# Nanobody substitutions against a DUF5329 domain-containing protein

The target was a DUF5329 domain-containing protein from Gammaproteobacteria.

Target sequence: MQTRRLASALLLAGHVTTTSADVPSAQRHEVEHLLNFIANTTCIITRNGSLHNGPEALSHIKRKYAYYREAITSTEEFIERSASKSTLSGEAYTVRCADRAVIATREWLLYELGEYRDKGTDKSSTVNVQ

Starting nanobody, numbered sequentially along the chain: QVQLVESGGGLVQAGGSLRLSCAVSGRTDSVNAFGWFRQAPGKEREFVATINRSGSVPLYADSVKGRFTISRDTAKNMVFLQMNSLKIEDTALYYCAVRTTYVTDLWRDAPVYDYWGQGTQVTVSS

Folding the sequences together gives this model.
Amino acid sequence: MQTRRLASALLLAGHVTTTSADVPSAQRHEVEHLLNFIANTTCIITRNGSLHNGPEALSHIKRKYAYYREAITSTEEFIERSASKSTLSGEAYTVRCADRAVIATREWLLYELGEYRDKGTDKSSTVNVQ
Amino acid sequence: QVQLVESGGGLVQAGGSLRLSCAVSGRTDSVNAFGWFRQAPGKEREFVATINRSGSVPLYADSVKGRFTISRDTAKNMVFLQMNSLKIEDTALYYCAVRTTYVTDLWRDAPVYDYWGQGTQVTVSS
């Protein structure tokens, strides 16, 4: 038995437990909401001139999220790094819903984030968030 | 049922700044989001900026991005538009507006806004 239990002091260093991860734990549900929003959209996302449905766009965005996860420190940063533009070309991802105007995917997701946050502050939401 | 009163318009030299205010009253619990629109003489009313109810997510027209800032004082039921680096083409009647319903991609579209103020004039001179 080693009284260098000061290994406990090592555990104190491990006390900075969230440094290696991701968005703050309080914002994880926001990212999950946006991923579900993308997965279920009937809008068409354009990436580098190619058209994608919700599930295809989701798959791509999740790969970028995994790649950038350690650098992402907020839900807004998740949107910026994972869902806003091509890393190679710098070209913005866009979305078109029905026959309406094309908008940047970044703005589309930021707008949905605002809605999600506002509904969360309305407290007594009975919506099942699974 | 929502009333909106804009203020803060006026005459300003190009490159100058103005801050518009919008006092919101009535059934403010029904508000989903706020917008600023503008209409120059002989032109259609155009989108300037929007902000969600809590004030956490502002969005802007490309023509004003980086120069204008929309914000909220939720406690006082106020919406603001800080306008910097004003250009002659920013001359317009500026309207505050409220949307009571959520729309996923139409937040720039004037018809989805249910309540409007009377507008405040901004005139930018050279």
């Amino acid at each position: 038995m080693q009284t260098r239990r000061l290994a406990s002091a090592l555990l104190l260093a491990g006390h900075v437990t969230t440094t290696s991860a991701d968005v703050p734990s309080a914002q994880r549900h926001e990212v999950e909401h946006l991923l579900n929003f993308i997965a279920n959209t009937t809008c068409i996302i354009t990436r580098n001139g190619s058209l994608h449905n919700g599930p295809e766009a989701l798959s791509h965005i999740k790969r970028k999220y995994a790649y950038y996860r350690e650098a992402i420190t907020s839900t807004e940063e998740f949107i910026e790094r994972s869902a806003s533009k091509s890393t190679l070309s710098g070209e913005a991802y866009t979305v078109r819903c029905a026959d309406r105007a094309v908008i940047a995917t970044r703005e589309w997701l930021l707008y949905e984030l605002g809605e999600y946050r506002d509904k969360g502050t309305d407290k007594s939401s009975t919506v099942n968030v699974q | 049922q929502v009333q909106l009163v804009e203020s803060g318009g006026g005459l300003v030299q190009a490159g100058g700044s103005l801050r518009l205010s919008c006092a919101v009253s009535g059934r403010t619990d029904s508000v989903n989001a706020f917008g600023w629109f503008r209409q120059a003489p002989g032109k259609e009313r155009e989108f300037v900026a929007t902000i969600n109810r809590s004030g956490s997510v502002p969005l802007y027209a490309d023509s004003v991005k980086g120069r204008f800032t929309i914000s909220r004082d939720t406690a006082k039921n106020m919406v603001f538009l800080q306008m910097n680096s004003l250009k002659i083409e920013d001359t317009a009647l500026y309207y505050c507006a409220v949307r009571t319903t959520y729309v996923t991609d139409l937040w720039r579209d004037a018809p989805v806004y249910d309540y409007w103020g009377q507008g405040t004039q901004v005139t930018v001179s050279s």

All structures here were modeled, and every binding outcome is a prediction rather than a measurement.

## Trial 1: R99L

The R99L variant was predicted to bind far less strongly than the starting design. Arg99, in the binder's CDR3, had packed against the target's Tyr111 and hydrogen-bonded to it. Leucine is shorter and has no polar tip, which may have mattered, but the variant could not be placed reliably on the target.

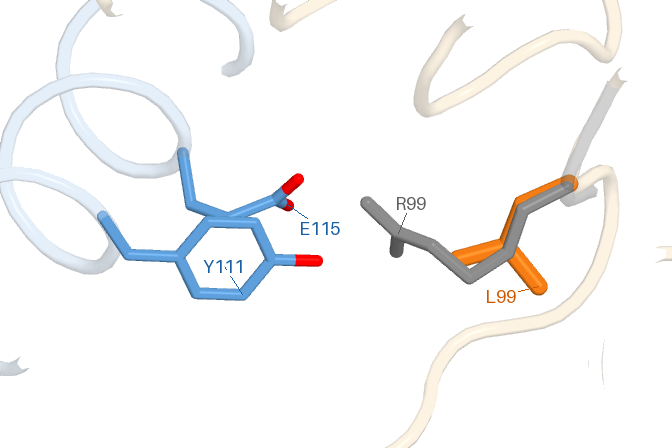
R99L laid onto the earlier pose near target Tyr111 and Glu115, with the old side chain gray, the new one orange and target residues blue. In every panel, a dashed line is a polar contact in that particular model; the text goes by what most predictions agree on, which may be fewer bonds.

## Trial 2: N52H

For N52H, the predicted outlook for binding was strongly negative. Asn52 in the binder's CDR2 had lain against target Gly114 and Asp118, hydrogen-bonding to both. A glycine lets a partner approach a helix closely, and an imidazole ring may have been too bulky there, though no trustworthy pose emerged to confirm this.

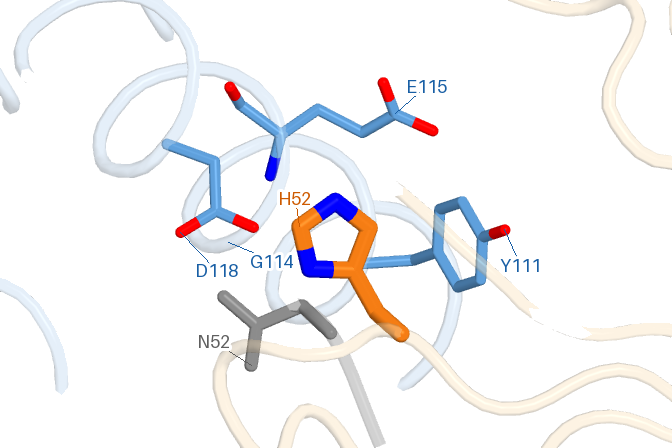
N52H with target Tyr111, Gly114, Glu115 and Asp118.

## Trial 3: N32K and D105F

The model estimated that N32K with D105F boosted binding. In CDR1, Lys32 gave up the asparagine's hydrogen bond to target Glu115 and made only glancing contact. In CDR3, Phe105 traded the aspartate's salt bridge with target Arg100 for broader packing on the target's Val95, Cys97, Arg100, Ile103 and Trp108. Covering this largely nonpolar patch plausibly helped, but neither substitution was tested alone. Both were carried forward.

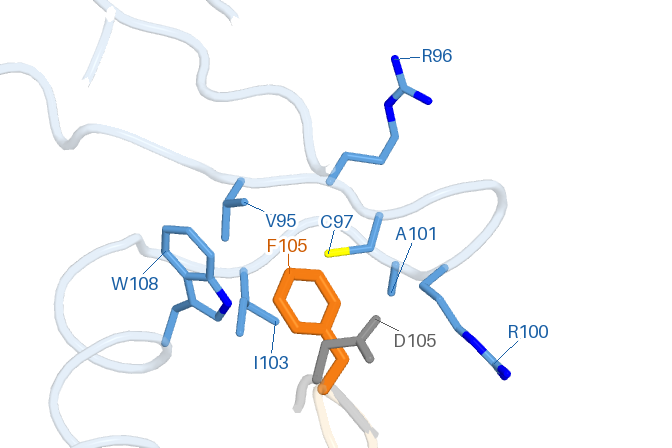
D105F with target Val95, Cys97, Arg100, Ile103 and Trp108.

## Trial 4: V103I and W107L

Under V103I and W107L, the interface was expected to become weaker than in the best design so far. The binder's Ile103 kept the backbone hydrogen bond to target Tyr111, and its Leu107 still packed on target Glu107 and Tyr111. Elsewhere, binder Leu59 lost target Glu107 and binder Phe105 lost target Cys97. Replacing a broad indole may have loosened the neighboring packing, although the two effects could not be separated.

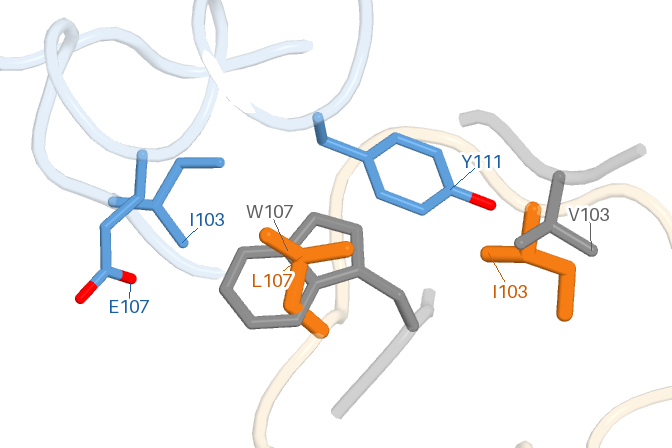
W107L and V103I with target Ile103, Glu107 and Tyr111.

## Trial 5: V103N

The V103N variant was predicted to bind more strongly than the best design so far. The binder's backbone at 103, already hydrogen-bonded to target Tyr111, now reached Glu115 too. Binder Tyr102 gained packing on target Lys119, and binder Trp107 on target Ile103, while binder Phe105 left target Arg100 and Ile103. Since the new bond came from the main chain, asparagine probably let CDR3 settle differently than the β-branched valine had. It was kept.

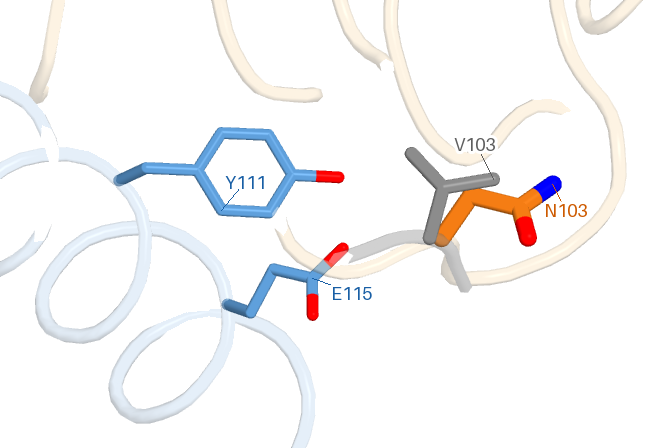
V103N with target Tyr111 and Glu115.

## Trial 6: L106Y

The computed binding outlook for L106Y was negative. The binder's Tyr106 packed on target Arg100, just as leucine had. Binder Thr104 gained packing on target Glu112, and binder Asp109 a salt bridge with Arg100, but binder Asn52 lost its packing on target Gly114 and Asp118 and its bond to Gly114. The cost seemed to fall on CDR2, away from the substitution.

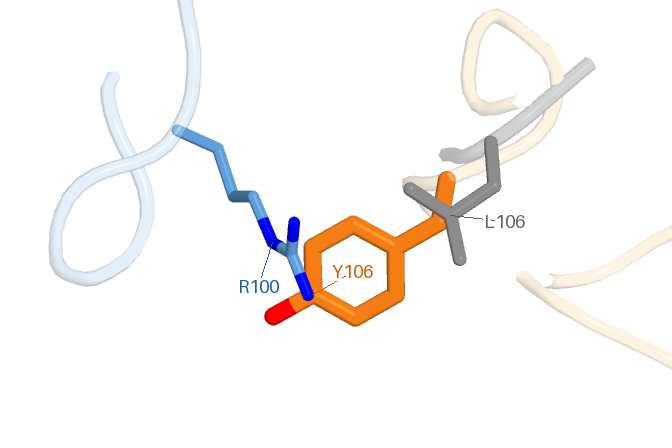
L106Y with target Arg100.

## Trial 7: F105I

The model estimated that F105I diminished binding. The binder's Phe105 had by now settled among the target's Phe37, Trp108 and Tyr111, whereas isoleucine packed only on target Cys97. Binder Asn52 lost the same contacts as in trial 6. In this setting, the smaller side chain apparently could not replace the ring's aromatic packing.

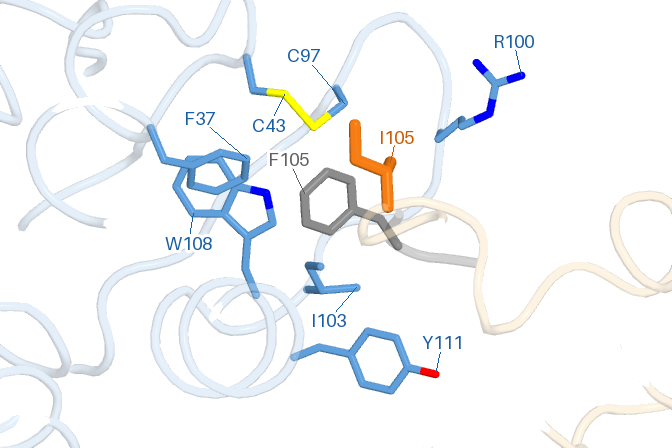
F105I with target Phe37, Cys97, Trp108 and Tyr111.

## Trial 8: R53K and R99N

With R53K and R99N, the interface was predicted to weaken. In CDR2, Lys53 kept a main-chain hydrogen bond to target Asp118 but lost the arginine's salt bridge with target Asp122. The binder's Arg99 had been contacting target Tyr111 and forming a salt bridge with Glu115; asparagine made no lasting contact. Both arginines seemed well matched to this acidic helix, and either loss could have been responsible.

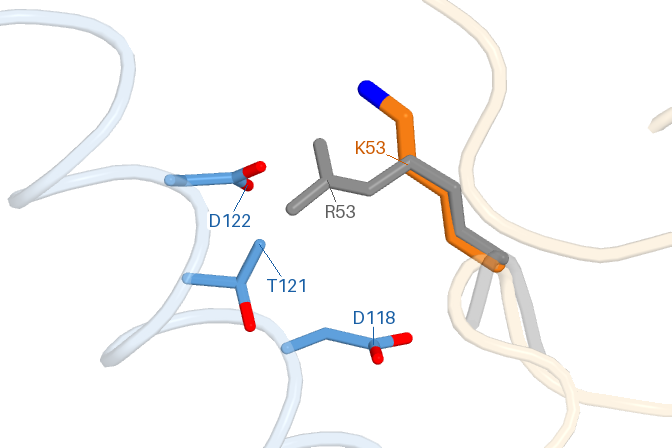
R53K with target Asp118, Thr121 and Asp122.

## Trial 9: R53W and L59Y

The variant carrying R53W and L59Y was predicted to bind far less strongly than the best design so far. The binder's Trp53 retained a backbone bond to target Asp118 but could not form the salt bridge with Asp122. Also in CDR2, Tyr59 packed on target Ile103 and Glu107, abandoning the leucine's contacts with Leu110 and Tyr111. The pose shifted, and binder Asn52 and Val57 stopped packing on target Gly114, suggesting that the added bulk had displaced CDR2.

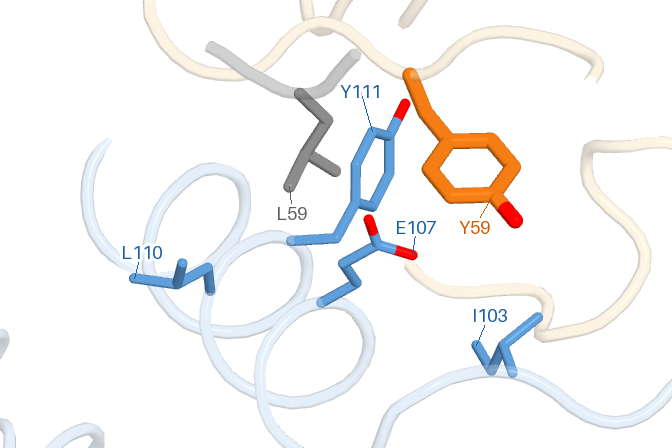
L59Y with target Ile103, Glu107, Leu110 and Tyr111.

## Trial 10: K32I and R99K

For K32I with R99K, the modeled outlook was sharply negative. The binder's Lys32 had come to form a salt bridge with target Asp122, which isoleucine could not make. Binder Lys99 merely brushed target Tyr111 and lost the salt bridge with Glu115, while binder Asn103 also lost its bond to Glu115. Positive charge alone did not preserve the contacts at 99, presumably because they needed arginine's reach and flat guanidinium group.

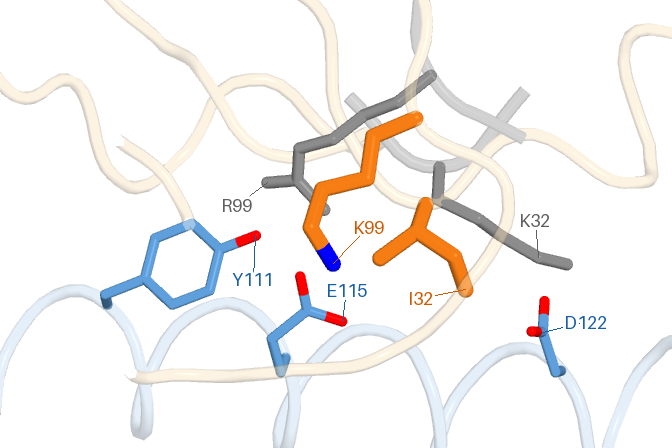
R99K and K32I with target Tyr111, Glu115 and Asp122.

## Trial 11: K32R, F105L and W107Y

The model estimated that K32R, F105L and W107Y together reduced binding. The binder's Arg32 did not keep the salt bridge with target Asp122. Its Leu105 packed on target Cys97, Ile103 and Trp108, but no longer on Phe37 or Tyr111. Its Tyr107 hydrogen-bonded to target Glu107 and stayed on Tyr111, losing Ile103. Each substitution was conservative, yet each surrendered a contact, so no single one could be blamed.

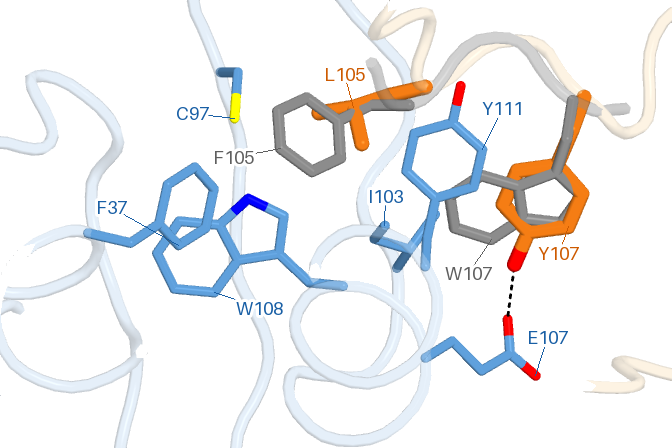
F105L and W107Y with target Phe37, Cys97, Ile103, Glu107, Trp108 and Tyr111.

## Trial 12: R99I and T104Q

Under R99I and T104Q, a weaker interface was expected. The binder's Ile99 found no stable contact, and its Gln104, like the threonine before it, only grazed the target. As with asparagine and lysine at 99, binder Asn103 lost its backbone bond to target Glu115. That recurring loss suggested that Arg99 also helped hold CDR3 against the helix.

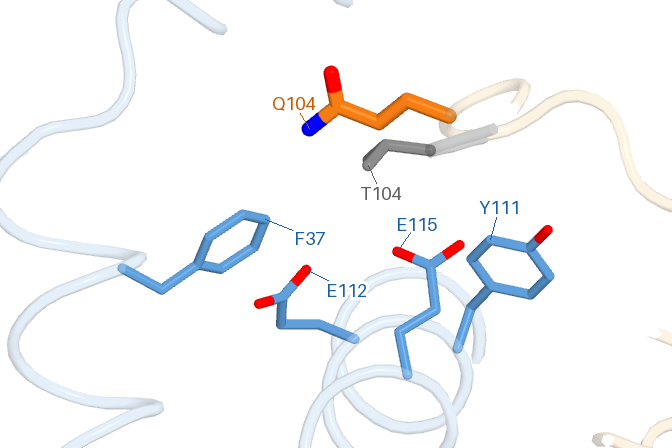
T104Q with target Phe37, Tyr111, Glu112 and Glu115.

## Trial 13: P58A, F105I and R108D

The variant combining P58A, F105I and R108D was predicted to bind more strongly than the best design so far. At binder position 108, arginine had paired with target Glu107; aspartate instead formed a salt bridge with target Arg100. Binder Ile105 packed on the target's loop residues Cys43 and Cys97 rather than on the aromatic cluster. In CDR2, Ala58 scarcely reached the target, but binder Thr50, Asn52 and Val57 gained packing on target Tyr111, while Asn52 and Val57 shed some other packing.

F105I alone had been unfavorable, so its partners probably compensated for it or gave it a better setting. All three were carried forward.

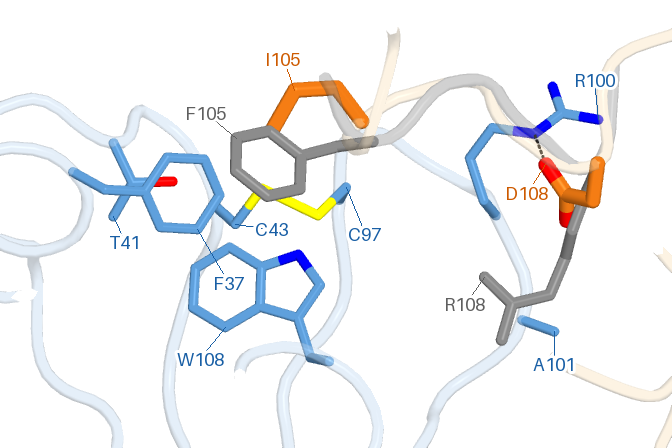
F105I and R108D, with the old binder laid onto the new pose, near target Phe37, Cys43, Cys97, Arg100 and Trp108.

## Trial 14: S54F

The predicted binding outlook for S54F was very poor. Ser54 in the binder's CDR2 had hydrogen-bonded to target Asp118 through both backbone and hydroxyl. Phenylalanine removed the hydroxyl and probably crowded a tight polar site, although the variant yielded no dependable pose.

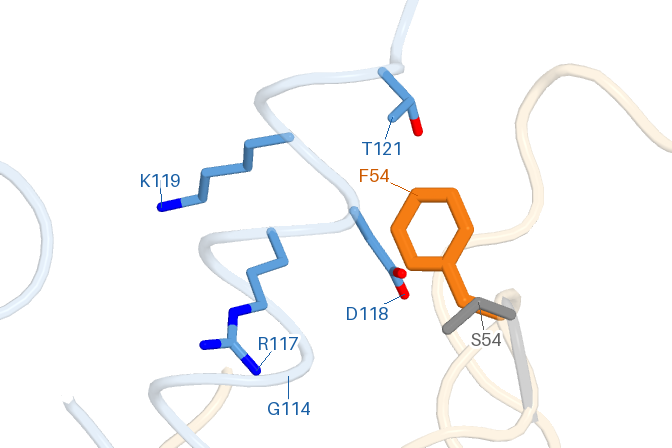
S54F laid onto the earlier pose near target Gly114, Arg117, Asp118, Lys119 and Thr121.

## Trial 15: T104S and L106Y

The model estimated that T104S with L106Y improved binding. The binder's Thr104 had by now become well engaged, and serine kept its hydrogen bonds to target Trp108 and Glu112 while dropping contacts with Phe37 and Glu115. Binder Tyr106 packed on target Ala98 as well as Arg100, and binder Arg53 gained a hydrogen bond to target Thr121. L106Y had been unfavorable in trial 6, so the serine or the intervening changes may have let the ring fit. Both substitutions were kept.

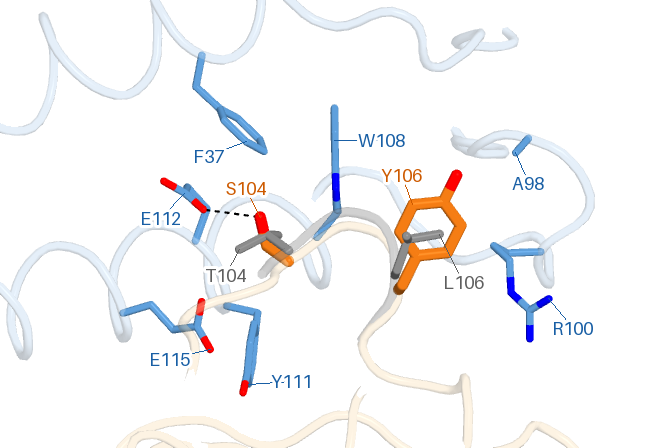
T104S and L106Y with target Phe37, Ala98, Arg100, Trp108, Glu112 and Glu115.

## Trial 16: L59I and S104R

With L59I and S104R, the interface was expected to become much weaker. The binder's Ile59 stayed on target Tyr111 but lost Glu107. Binder Arg104 formed a salt bridge with target Glu112, yet lost the backbone bond to Trp108 and brought its charge close to the target's Lys119. Repulsion and bulk may have outweighed the new ion pair, though L59I could also have contributed.

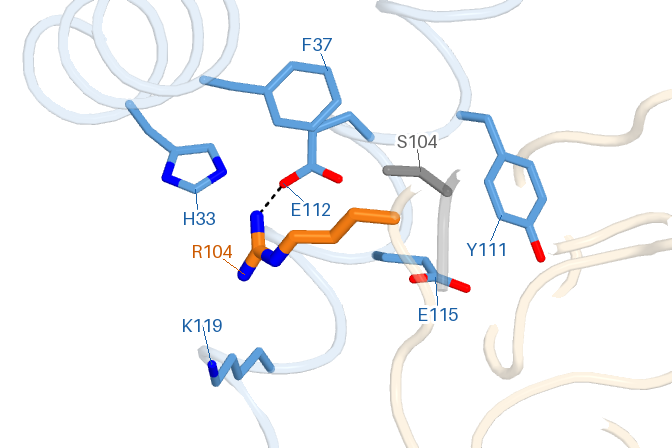
S104R with target His33, Phe37, Glu112, Glu115 and Lys119.

## Trial 17: L59Y, I105K and D108E

The variant with L59Y, I105K and D108E was predicted to bind far less strongly than the best design so far. The binder's Tyr59 again left target Tyr111 for Ile103. Binder Lys105 hydrogen-bonded to target Thr42 and packed on Cys43, giving up the isoleucine's packing on Cys97 and Trp108. Binder Glu108, despite keeping the charge, lost the salt bridge with target Arg100. Any of these losses could have contributed.

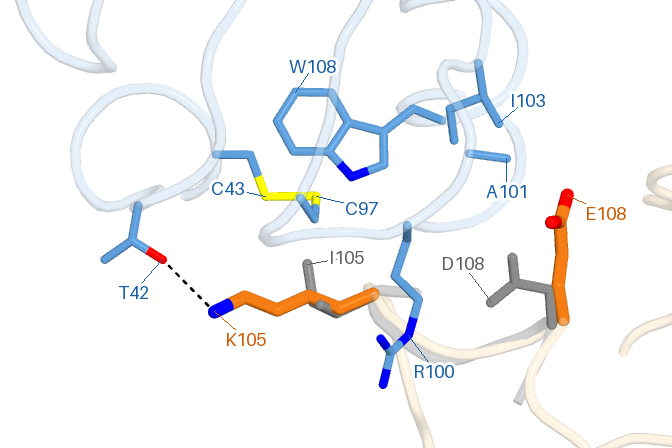
I105K and D108E with target Thr42, Cys43, Cys97, Arg100 and Trp108.

## The final design

The best design overall came from trial 15 and carried N32K, P58A, V103N, T104S, D105I, L106Y and R108D. It was predicted to bind far better than the start, with a confidently modeled interface.

Final sequence: QVQLVESGGGLVQAGGSLRLSCAVSGRTDSVKAFGWFRQAPGKEREFVATINRSGSVALYADSVKGRFTISRDTAKNMVFLQMNSLKIEDTALYYCAVRTTYNSIYWDDAPVYDYWGQGTQVTVSS

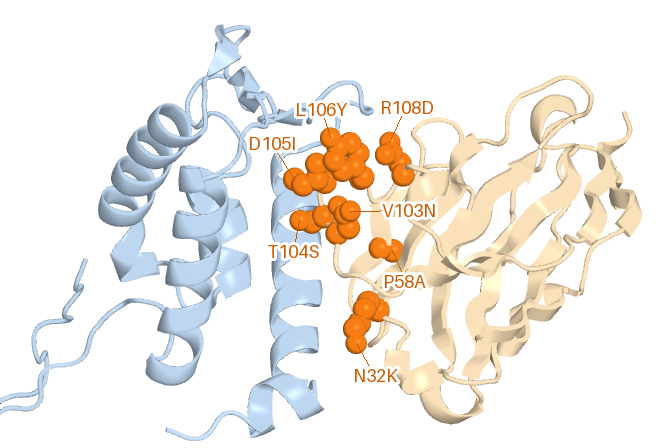
The whole final complex, with the target pale blue, the binder pale orange and side chains that differ from the start as orange spheres.

## What this target wants from a binder

Along the target helix from Glu107 to Thr121, the predictions favored small polar side chains backed by arginines. Binder Asn52 and Ser54 hydrogen-bonded to target Asp118, and a ring at either position was heavily penalized. Binder Arg99 engaged target Tyr111 and Glu115, and binder Arg53 reached Asp122 just beyond the helix. Every variant replacing either arginine fared worse, although only R99L was tested alone. Binder Leu59 covered target Tyr111, and framework Lys65 paired with target Glu107.

In CDR3, the predictions favored asparagine at 103, where the backbone bonded to target Glu115, and a small hydroxyl side chain at 104 facing target Glu112. The better designs had a hydrophobic residue at 105 against target Cys97 or Trp108, kept Trp107, and came to place Tyr106, Asp108 and Asp109 around target Arg100. Most of these preferences rested on combined substitutions, and Ile105 and Tyr106 were favored only in combination.

The predictions argued against bulk in CDR2, and more tentatively against long positive side chains at 104 or 105. They also cautioned against assuming that like-charged residues are interchangeable: lysine at 53 or 99, arginine at 32 and glutamate at 108 each lost the salt bridge its predecessor had made.